The target is a DUF5615 family PIN-like protein from the Patescibacteria group, or possibly one domain of it. Its binding site spans a helical stretch, the loop that follows it and several strands, and mixes aromatic side chains with basic ones. The binder is a nanobody, numbered sequentially along its chain. All structures and outcomes here come from computation, not from experiment.

Target sequence: MKFLFDENIGWRVVEFFKMQDYDIKSALDELRGESDKKILKIAYQEKRIIVTLDKDFCSFIFKDFIHCHGVILLRLSNESQENIINALKNVLENTGDELHGSFLVVNDDNVRIRKI

Starting nanobody: DVQLVESGGGLVQAGGSLRVSCAASGRTSSAISMGWFRQAPGKEREFVAAILLLIDSTYYADSVKGRFTISRDSAKNTVYLQMNSLKPEDTAVYYCAAYSLGGDDTDPGGRGSAYWGQGTQVTVSS

Predicted structure:
């Protein structure tokens, strides 16, 4: 599985998961200054699941019906890089193959999912 | 497939209020959002409001913020648009839309699909 991390996901988070052999494209590193619509198109073209902290970034998906392979929306009360790492580790370990074609909302205490 | 049926459109005087409804049926559990678009004669269809169904987050076009409210009744699979302080420029056909992730015949397993209702006319007289 391939991922795109939006600009709000910091360098420590990106490095942690790259060291775990995940295929990650970082908008912060690689797409700085690109429009949100362009970032979403790149994620689709490269078959990447989107990881974001920003519900407004997600709004382009359903405002403009932009195609995507999946979304992980992080809605955490603590947005420290350590907490983001812990939340994403838990999701990747427990959800696995269900991530593709799914929209996940990850809260502090639970994960909500819409899947086909 | 998701079927969407709008109702509640009509004629209203400027400054008035109107509520439109959208009832969803079929495979509604795959939808991630529902919302409203509108199209005035000679103009492109434009976004009005949406609700992200998993967390009930709402989104509005700038032109309607503070006047329109989107809400839903999950027990009835129905989304509402309460339109207050209506202006003649709000005159349009209002379309309900649902967006779902997931495969279709063009890109199985990853591509989202948009579903549309037939539209309901809202006319605001000056």

In the starting model, the nanobody's Ser33, Ala50, Tyr59 and Tyr99 surround target Phe62, while its Ile32, Leu52, Leu54 and Leu101 gather at target Phe103. Framework aromatics cover target Lys63 and Phe65. Each variant is compared with the parent, the best design up to that point.

Variant 1: Tyr59Asn + Arg111Tyr

This pair ranks lower than the parent. In the parent's CDR2, Tyr59 lies against target Lys55, Ser59 and Phe62 and hydrogen bonds to the Lys55 backbone, while Arg111 in CDR3 rests on target Tyr44 and His67. The variant has no reliable pose. Asparagine may be too short to stand in for the ring, but either replacement could be responsible.

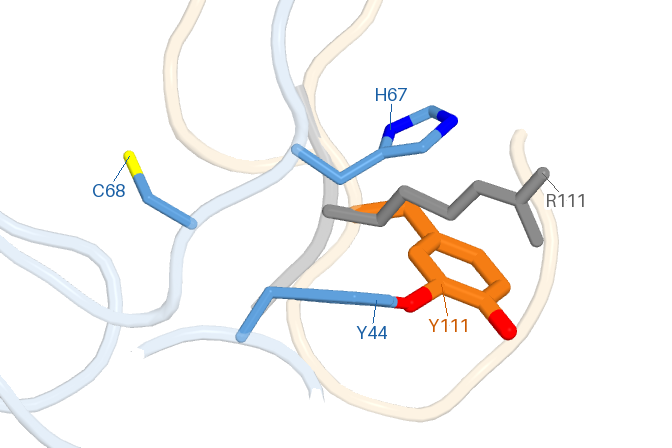
Arg111Tyr near target Tyr44, His67 and Cys68, with the old side chain gray, the new one orange and target residues blue. Only one of the repeated predictions is pictured each time, with dashes for its possible hydrogen bonds; the text counts only contacts that most of the models share.

Variant 2: Thr28Tyr + Leu52Phe

The variant underperforms in silico. Thr28 in CDR1 only grazes target Arg114, whereas Leu52 in CDR2 sits against target Phe103. Both replacements add bulk, and a rigid ring at 52 might crowd its neighbors, but the modelled complex is too uncertain to show this.

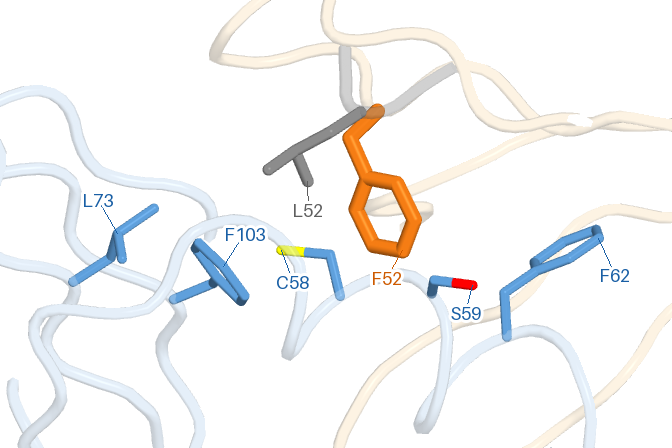
Leu52Phe with target Cys58, Ser59, Phe62, Leu73 and Phe103.

Variant 3: Leu52Pro + Tyr59Arg

These two CDR2 replacements are computed to be strongly unfavorable, and no dependable pose emerges. Proline restricts the backbone and shortens the side chain that meets target Phe103. Arginine puts a positive charge where the tyrosine ring lay beside target Lys55. Either could destabilize the complex.

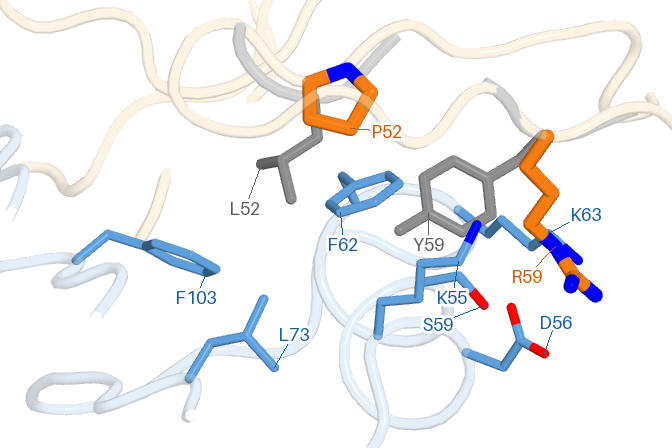
Tyr59Arg and Leu52Pro laid onto the parent's pose, near target Lys55, Ser59, Phe62 and Phe103.

Variant 4: Arg111Ile

Arg111Ile ranks about level with the parent, which is retained. Isoleucine meets the same target residues as arginine, Tyr44 and His67. This CDR3 contact therefore seems to need some hydrocarbon surface more than a positive charge.

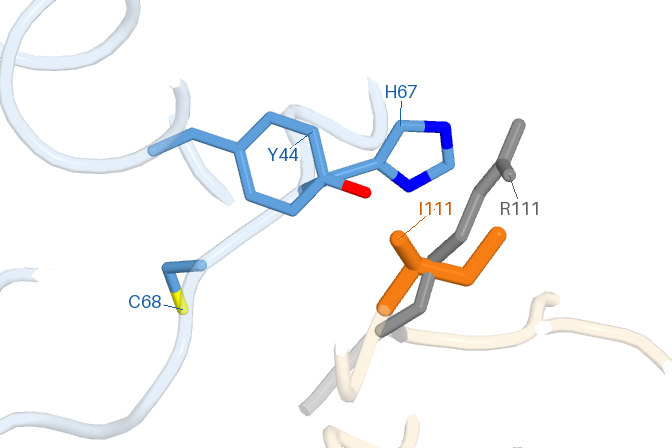
Arg111Ile beside target Tyr44, His67 and Cys68.

Variant 5: Ser33Tyr

Ser33Tyr outperforms the parent in silico and is carried forward. The small CDR1 serine touches only target Phe62. Tyrosine keeps that contact, reaches target Ser59 and hydrogen bonds to the backbone of target Cys58, suggesting that it fills vacant space along the helix.

The surroundings adjust too. The nanobody's Phe37 and Phe47 now meet target Phe62, its Ala31 gains a backbone hydrogen bond to target Arg114, and its Arg72 no longer sits near that like charge. Its Tyr59 gives up both the hydrogen bond and the contact with target Phe62.

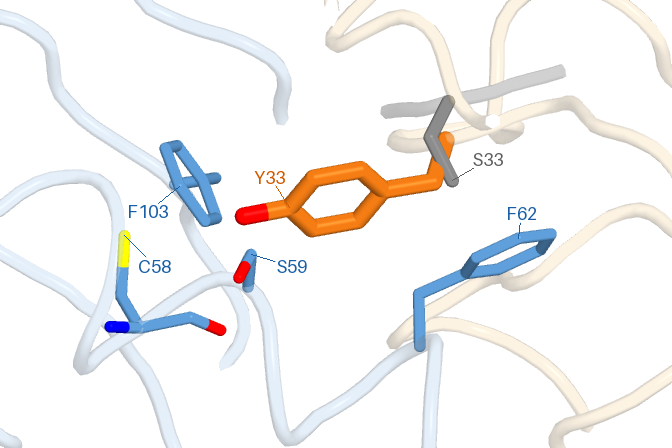
Ser33Tyr with target Cys58, Ser59, Phe62 and Phe103.

Variant 6: Ala31Leu

By the score, Ala31Leu is essentially equivalent to the parent and is not adopted. This CDR1 residue bonds to target Arg114 through its backbone, as leucine also does, and the longer side chain finds no new partner. The nanobody's Tyr59 recovers its hydrogen bond without evident benefit.

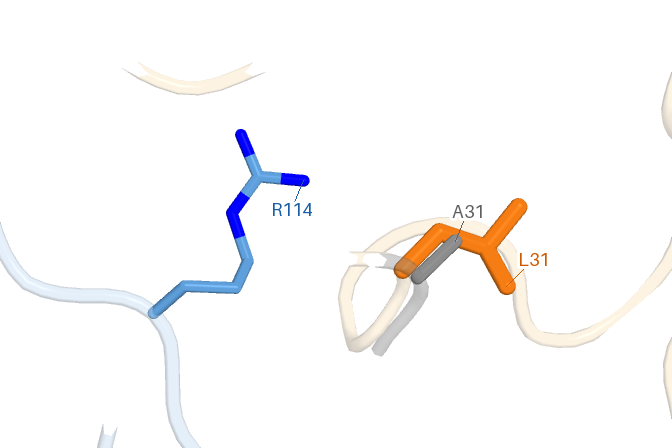
Ala31Leu next to target Arg114.

Variant 7: Ala98Pro

This replacement ranks far lower. Ala98, at the base of CDR3, has only marginal contact with target Phe62, yet the variant cannot be placed with confidence. Proline lacks an amide hydrogen and may distort the strand leading into the loop, misplacing the neighboring Tyr99.

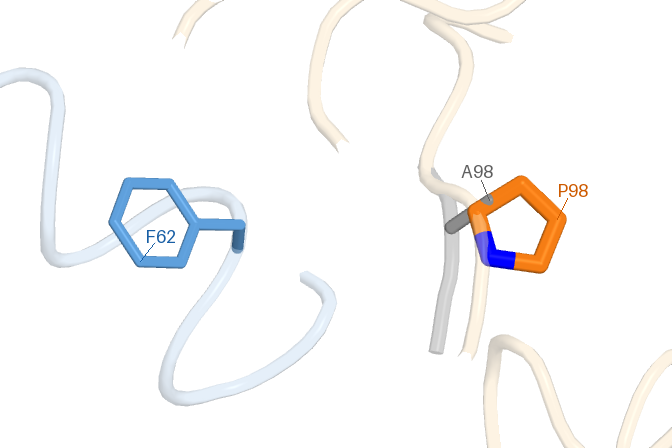
Ala98Pro near target Phe62.

Variant 8: Tyr59Phe + Gly110Ile

The pair is inferior by the score. Phenylalanine preserves the CDR2 contacts with target Lys55 and Ser59. Isoleucine gives CDR3 position 110, previously without a steady partner, contacts with target Tyr44, His69 and His100, while the nanobody's Tyr33 trades target Ser59 for Ile61. The added contacts do not explain the decline, which might reflect the lost hydroxyl or the loss of glycine's backbone freedom.

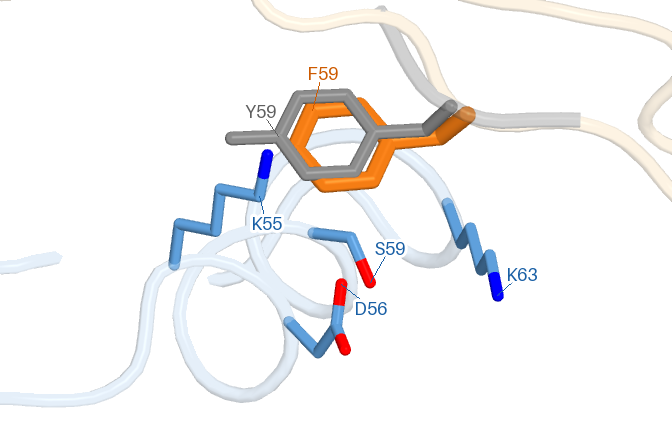
Tyr59Phe with target Lys55, Asp56, Ser59 and Lys63.

Variant 9: Gly35Lys

Gly35Lys underperforms by a wide margin in silico. The glycine, at the end of CDR1, just brushes target Phe62, and with lysine there is no trustworthy pose. A long, charged side chain probably cannot fit where the nanobody closes around that ring.

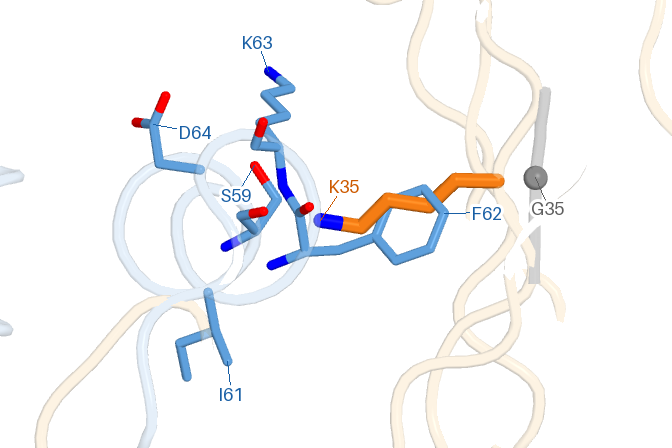
Gly35Lys laid onto the parent's pose, near target Ser59, Ile61, Phe62, Lys63 and Asp64.

Variant 10: Tyr33Ala + Gly102Arg

Together these are computed to be highly unfavorable. Alanine still touches target Phe62 but loses the tyrosine's hydrogen bond to target Cys58 and its contact with target Ser59. The nanobody's Ile32 and Leu52 now meet Phe62, while its Phe37 and Phe47 lose that contact. In CDR3, Arg102 leans on target Ile116, which glycine scarcely reached. The result fits the value of Tyr33 seen in variant 5, although the arginine may share the blame.

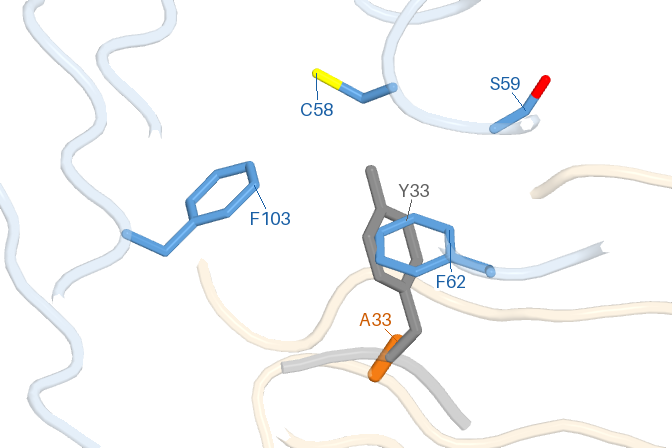
Tyr33Ala with target Cys58, Ser59, Phe62 and Phe103.

Variant 11: Ser29Asp

Ser29Asp is computed to be roughly neutral, so the parent stays. An acid in CDR1 might be expected to pair with target Arg114, but the model shows only the backbone hydrogen bond that serine already makes. Proximity to an opposite charge does not guarantee a salt bridge.

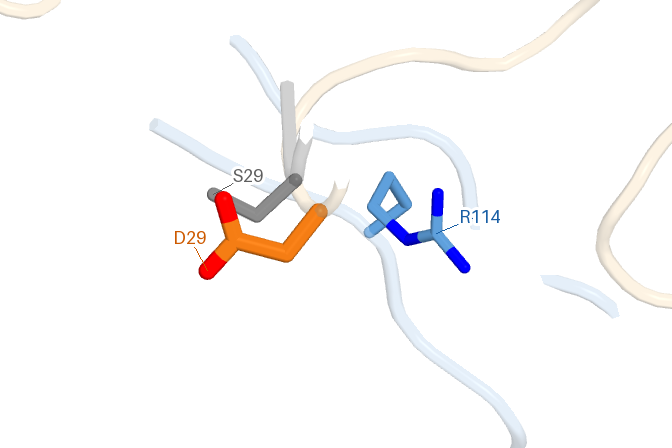
Ser29Asp beside target Arg114.

Variant 12: Arg111Ile + Ala114Gly

This CDR3 pair ranks higher and becomes the parent. Arg111, by now hardly touching target His67, gives way to an isoleucine that settles against target His69, His100 and Gly101. Glycine at 114 surrenders most of alanine's contact with target Phe65. Elsewhere, the nanobody's Tyr33 gains target Ile61 and its Leu101 loses target Cys68.

Arg111Ile alone made no difference on an earlier parent. Glycine may let the loop seat the isoleucine differently, or the arrival of Tyr33 may have changed the context, so neither replacement can take sole credit.

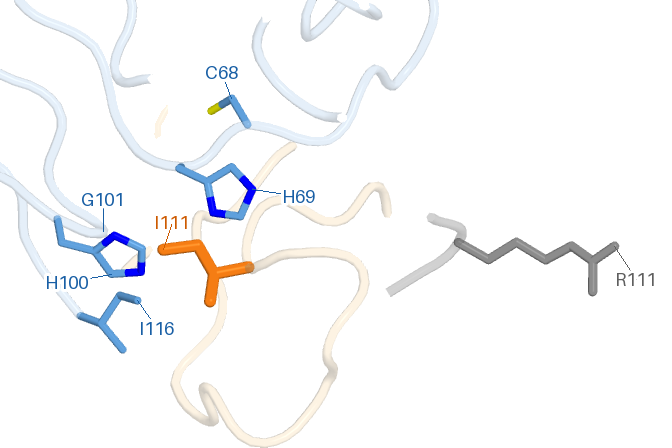
Arg111Ile with the parent laid onto the variant's pose, near target Cys68, His69, His100, Gly101 and Ile116.

Variant 13: Ile55Asp + Ser57Thr

The variant is superior by the score, and both CDR2 replacements are kept. Ile55 offers only nonpolar contact to target Arg75 and Val105, whereas aspartate forms a salt bridge with Arg75. Threonine turns serine's faint contacts into a hydrogen bond to the same arginine and packing against target Lys55. The nanobody's Tyr33 also reaches target Phe103, and its Tyr59 again bonds to the Lys55 backbone. Supplying Arg75 with two polar partners plausibly underlies the gain.

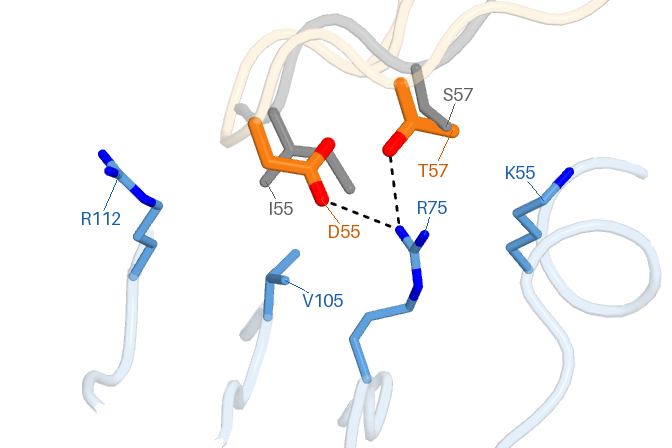
Ile55Asp and Ser57Thr with target Lys55, Arg75, Val105 and Arg112.

Variant 14: Tyr59Lys + Gly109Leu

These replacements rank much lower and leave the pose unresolved. Lysine removes the CDR2 ring and hydroxyl that engage target Lys55 and Ser59, and introduces a like charge. Leucine replaces a flexible CDR3 glycine that only skims target His100. Every nonaromatic residue tried at nanobody position 59 has accompanied an uncertain pose, though always alongside a second replacement.

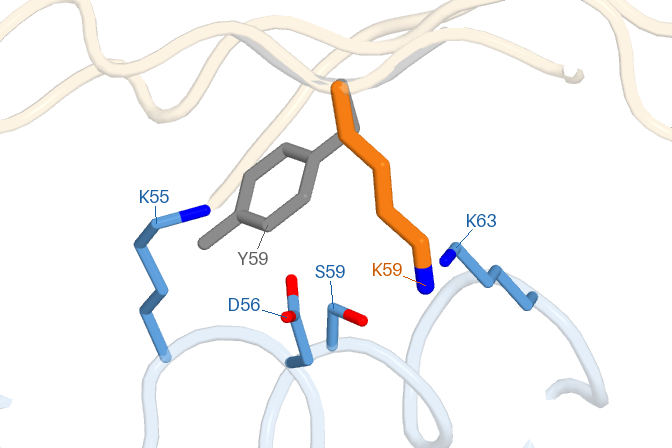
Tyr59Lys laid onto the parent's pose, near target Lys55, Asp56, Ser59 and Lys63.

Variant 15: Thr57Ser

Thr57Ser is markedly inferior by the score. Serine keeps the hydrogen bond to target Arg75 but, lacking threonine's methyl group, no longer rests on target Lys55. The nanobody's Tyr59 and Tyr99 lose their bonds to the backbones of target Lys55 and Cys68, respectively, while its Tyr33 exchanges contact with target Ile61 for a bond to Cys58. This single replacement suggests that the methyl helps seat CDR2, with effects across the interface.

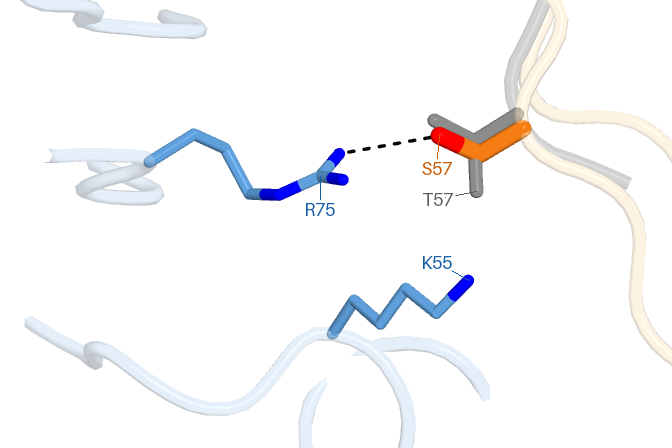
Thr57Ser with target Lys55 and Arg75.

Variant 16: Gly102Ile

Gly102Ile is computed to be unfavorable. Neither residue makes steady target contact from this CDR3 position, so the effect is probably indirect, through loop shape. The nanobody's Tyr33 loses contact with target Ser59 and Ile61, and its Ala97 with target Phe65. New hydrogen bonds from its Tyr33 and Ile111 to the target backbone apparently do not compensate.

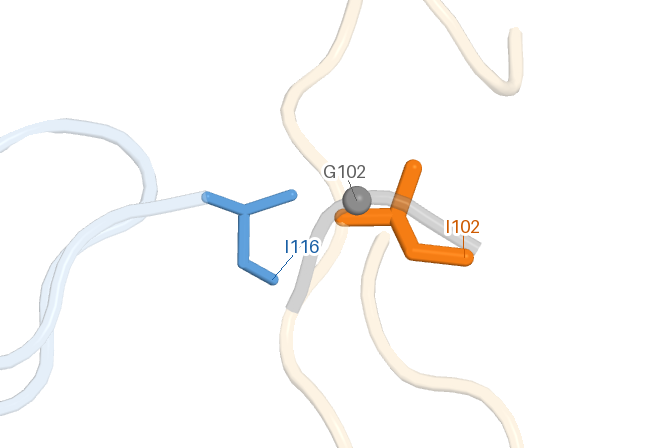
Gly102Ile near target Ile116.

Variant 17: Asp105Ser

Asp105Ser performs on a par with the parent in silico and is not carried forward. Neither side chain engages the target consistently, so the charge at this CDR3 position appears to matter little.

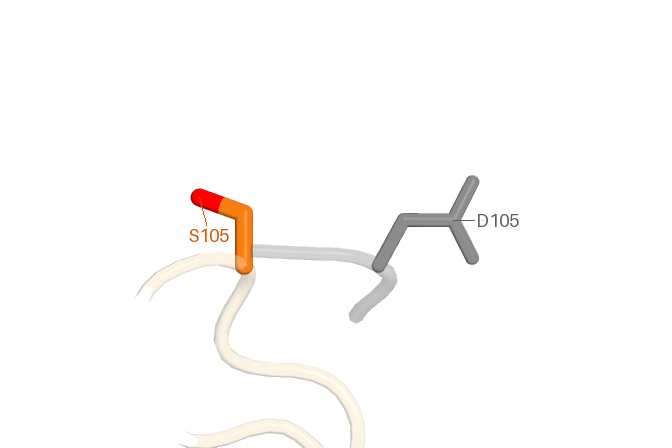
Asp105Ser, with no target residue close enough to be drawn.

Variant 18: Thr57Ser + Ser113Phe

The combination ranks lower. Serine at 57 again keeps the bond to target Arg75 and loses target Lys55, and the nanobody's Tyr59 and Tyr99 again lose their hydrogen bonds to the target's Lys55 and Cys68 backbones. In CDR3, phenylalanine forfeits the bond from Ser113 to target His67 and finds no stable contact. Since Thr57Ser is costly alone, the decline cannot be pinned on the phenylalanine.

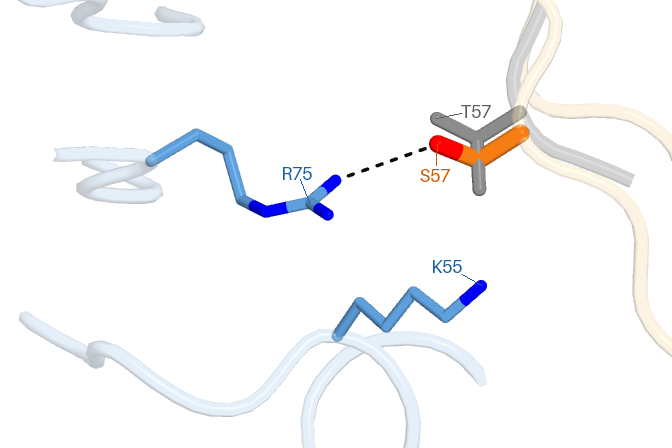
Thr57Ser beside target Lys55 and Arg75.

The best design overall is variant 13, carrying Ser33Tyr + Ile55Asp + Ser57Thr + Arg111Ile + Ala114Gly. It ranks far higher than the starting nanobody, and its interface is predicted with confidence.

Final nanobody: DVQLVESGGGLVQAGGSLRVSCAASGRTSSAIYMGWFRQAPGKEREFVAAILLLDDTTYYADSVKGRFTISRDSAKNTVYLQMNSLKPEDTAVYYCAAYSLGGDDTDPGGIGSGYWGQGTQVTVSS

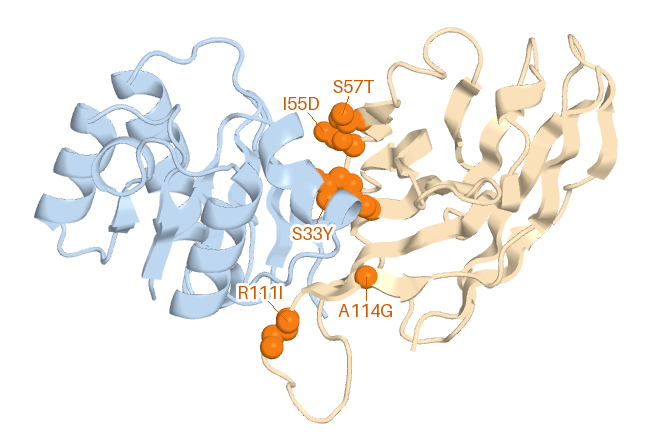
The whole final complex, with the target pale blue, the nanobody pale orange and side chains that differ from the start as orange spheres.

The predictions favor a binder that encloses target Phe62 and Phe103 in aromatic and aliphatic side chains. The nanobody's Tyr33 spans both rings, supported by its Phe37, Phe47 and Tyr99 at the first and its Ile32, Leu52, Leu54 and Leu101 at the second. At target Arg75 and Lys55, the preferred arrangement is an acid at nanobody position 55, threonine at 57 for both its hydroxyl and its methyl, and tyrosine at 59. Along the target loop from Ile66 to His69, the model favors hydrogen bonds from the nanobody's Tyr99, Gly112 and Ser113, with isoleucine at 111 accompanied by glycine at 114.

Target Arg114 is met by the nanobody's backbone and nonpolar side chains, and a larger residue at binder position 31 or an acid at 29 brings no predicted gain. The computed results argue against lysine at binder position 35, proline at 98, bulk at 102 and trimming Thr57 to serine. Less certainly, because the replacements came in pairs, they also discourage altering the nanobody's Leu52, Tyr59, Gly109 or Gly110.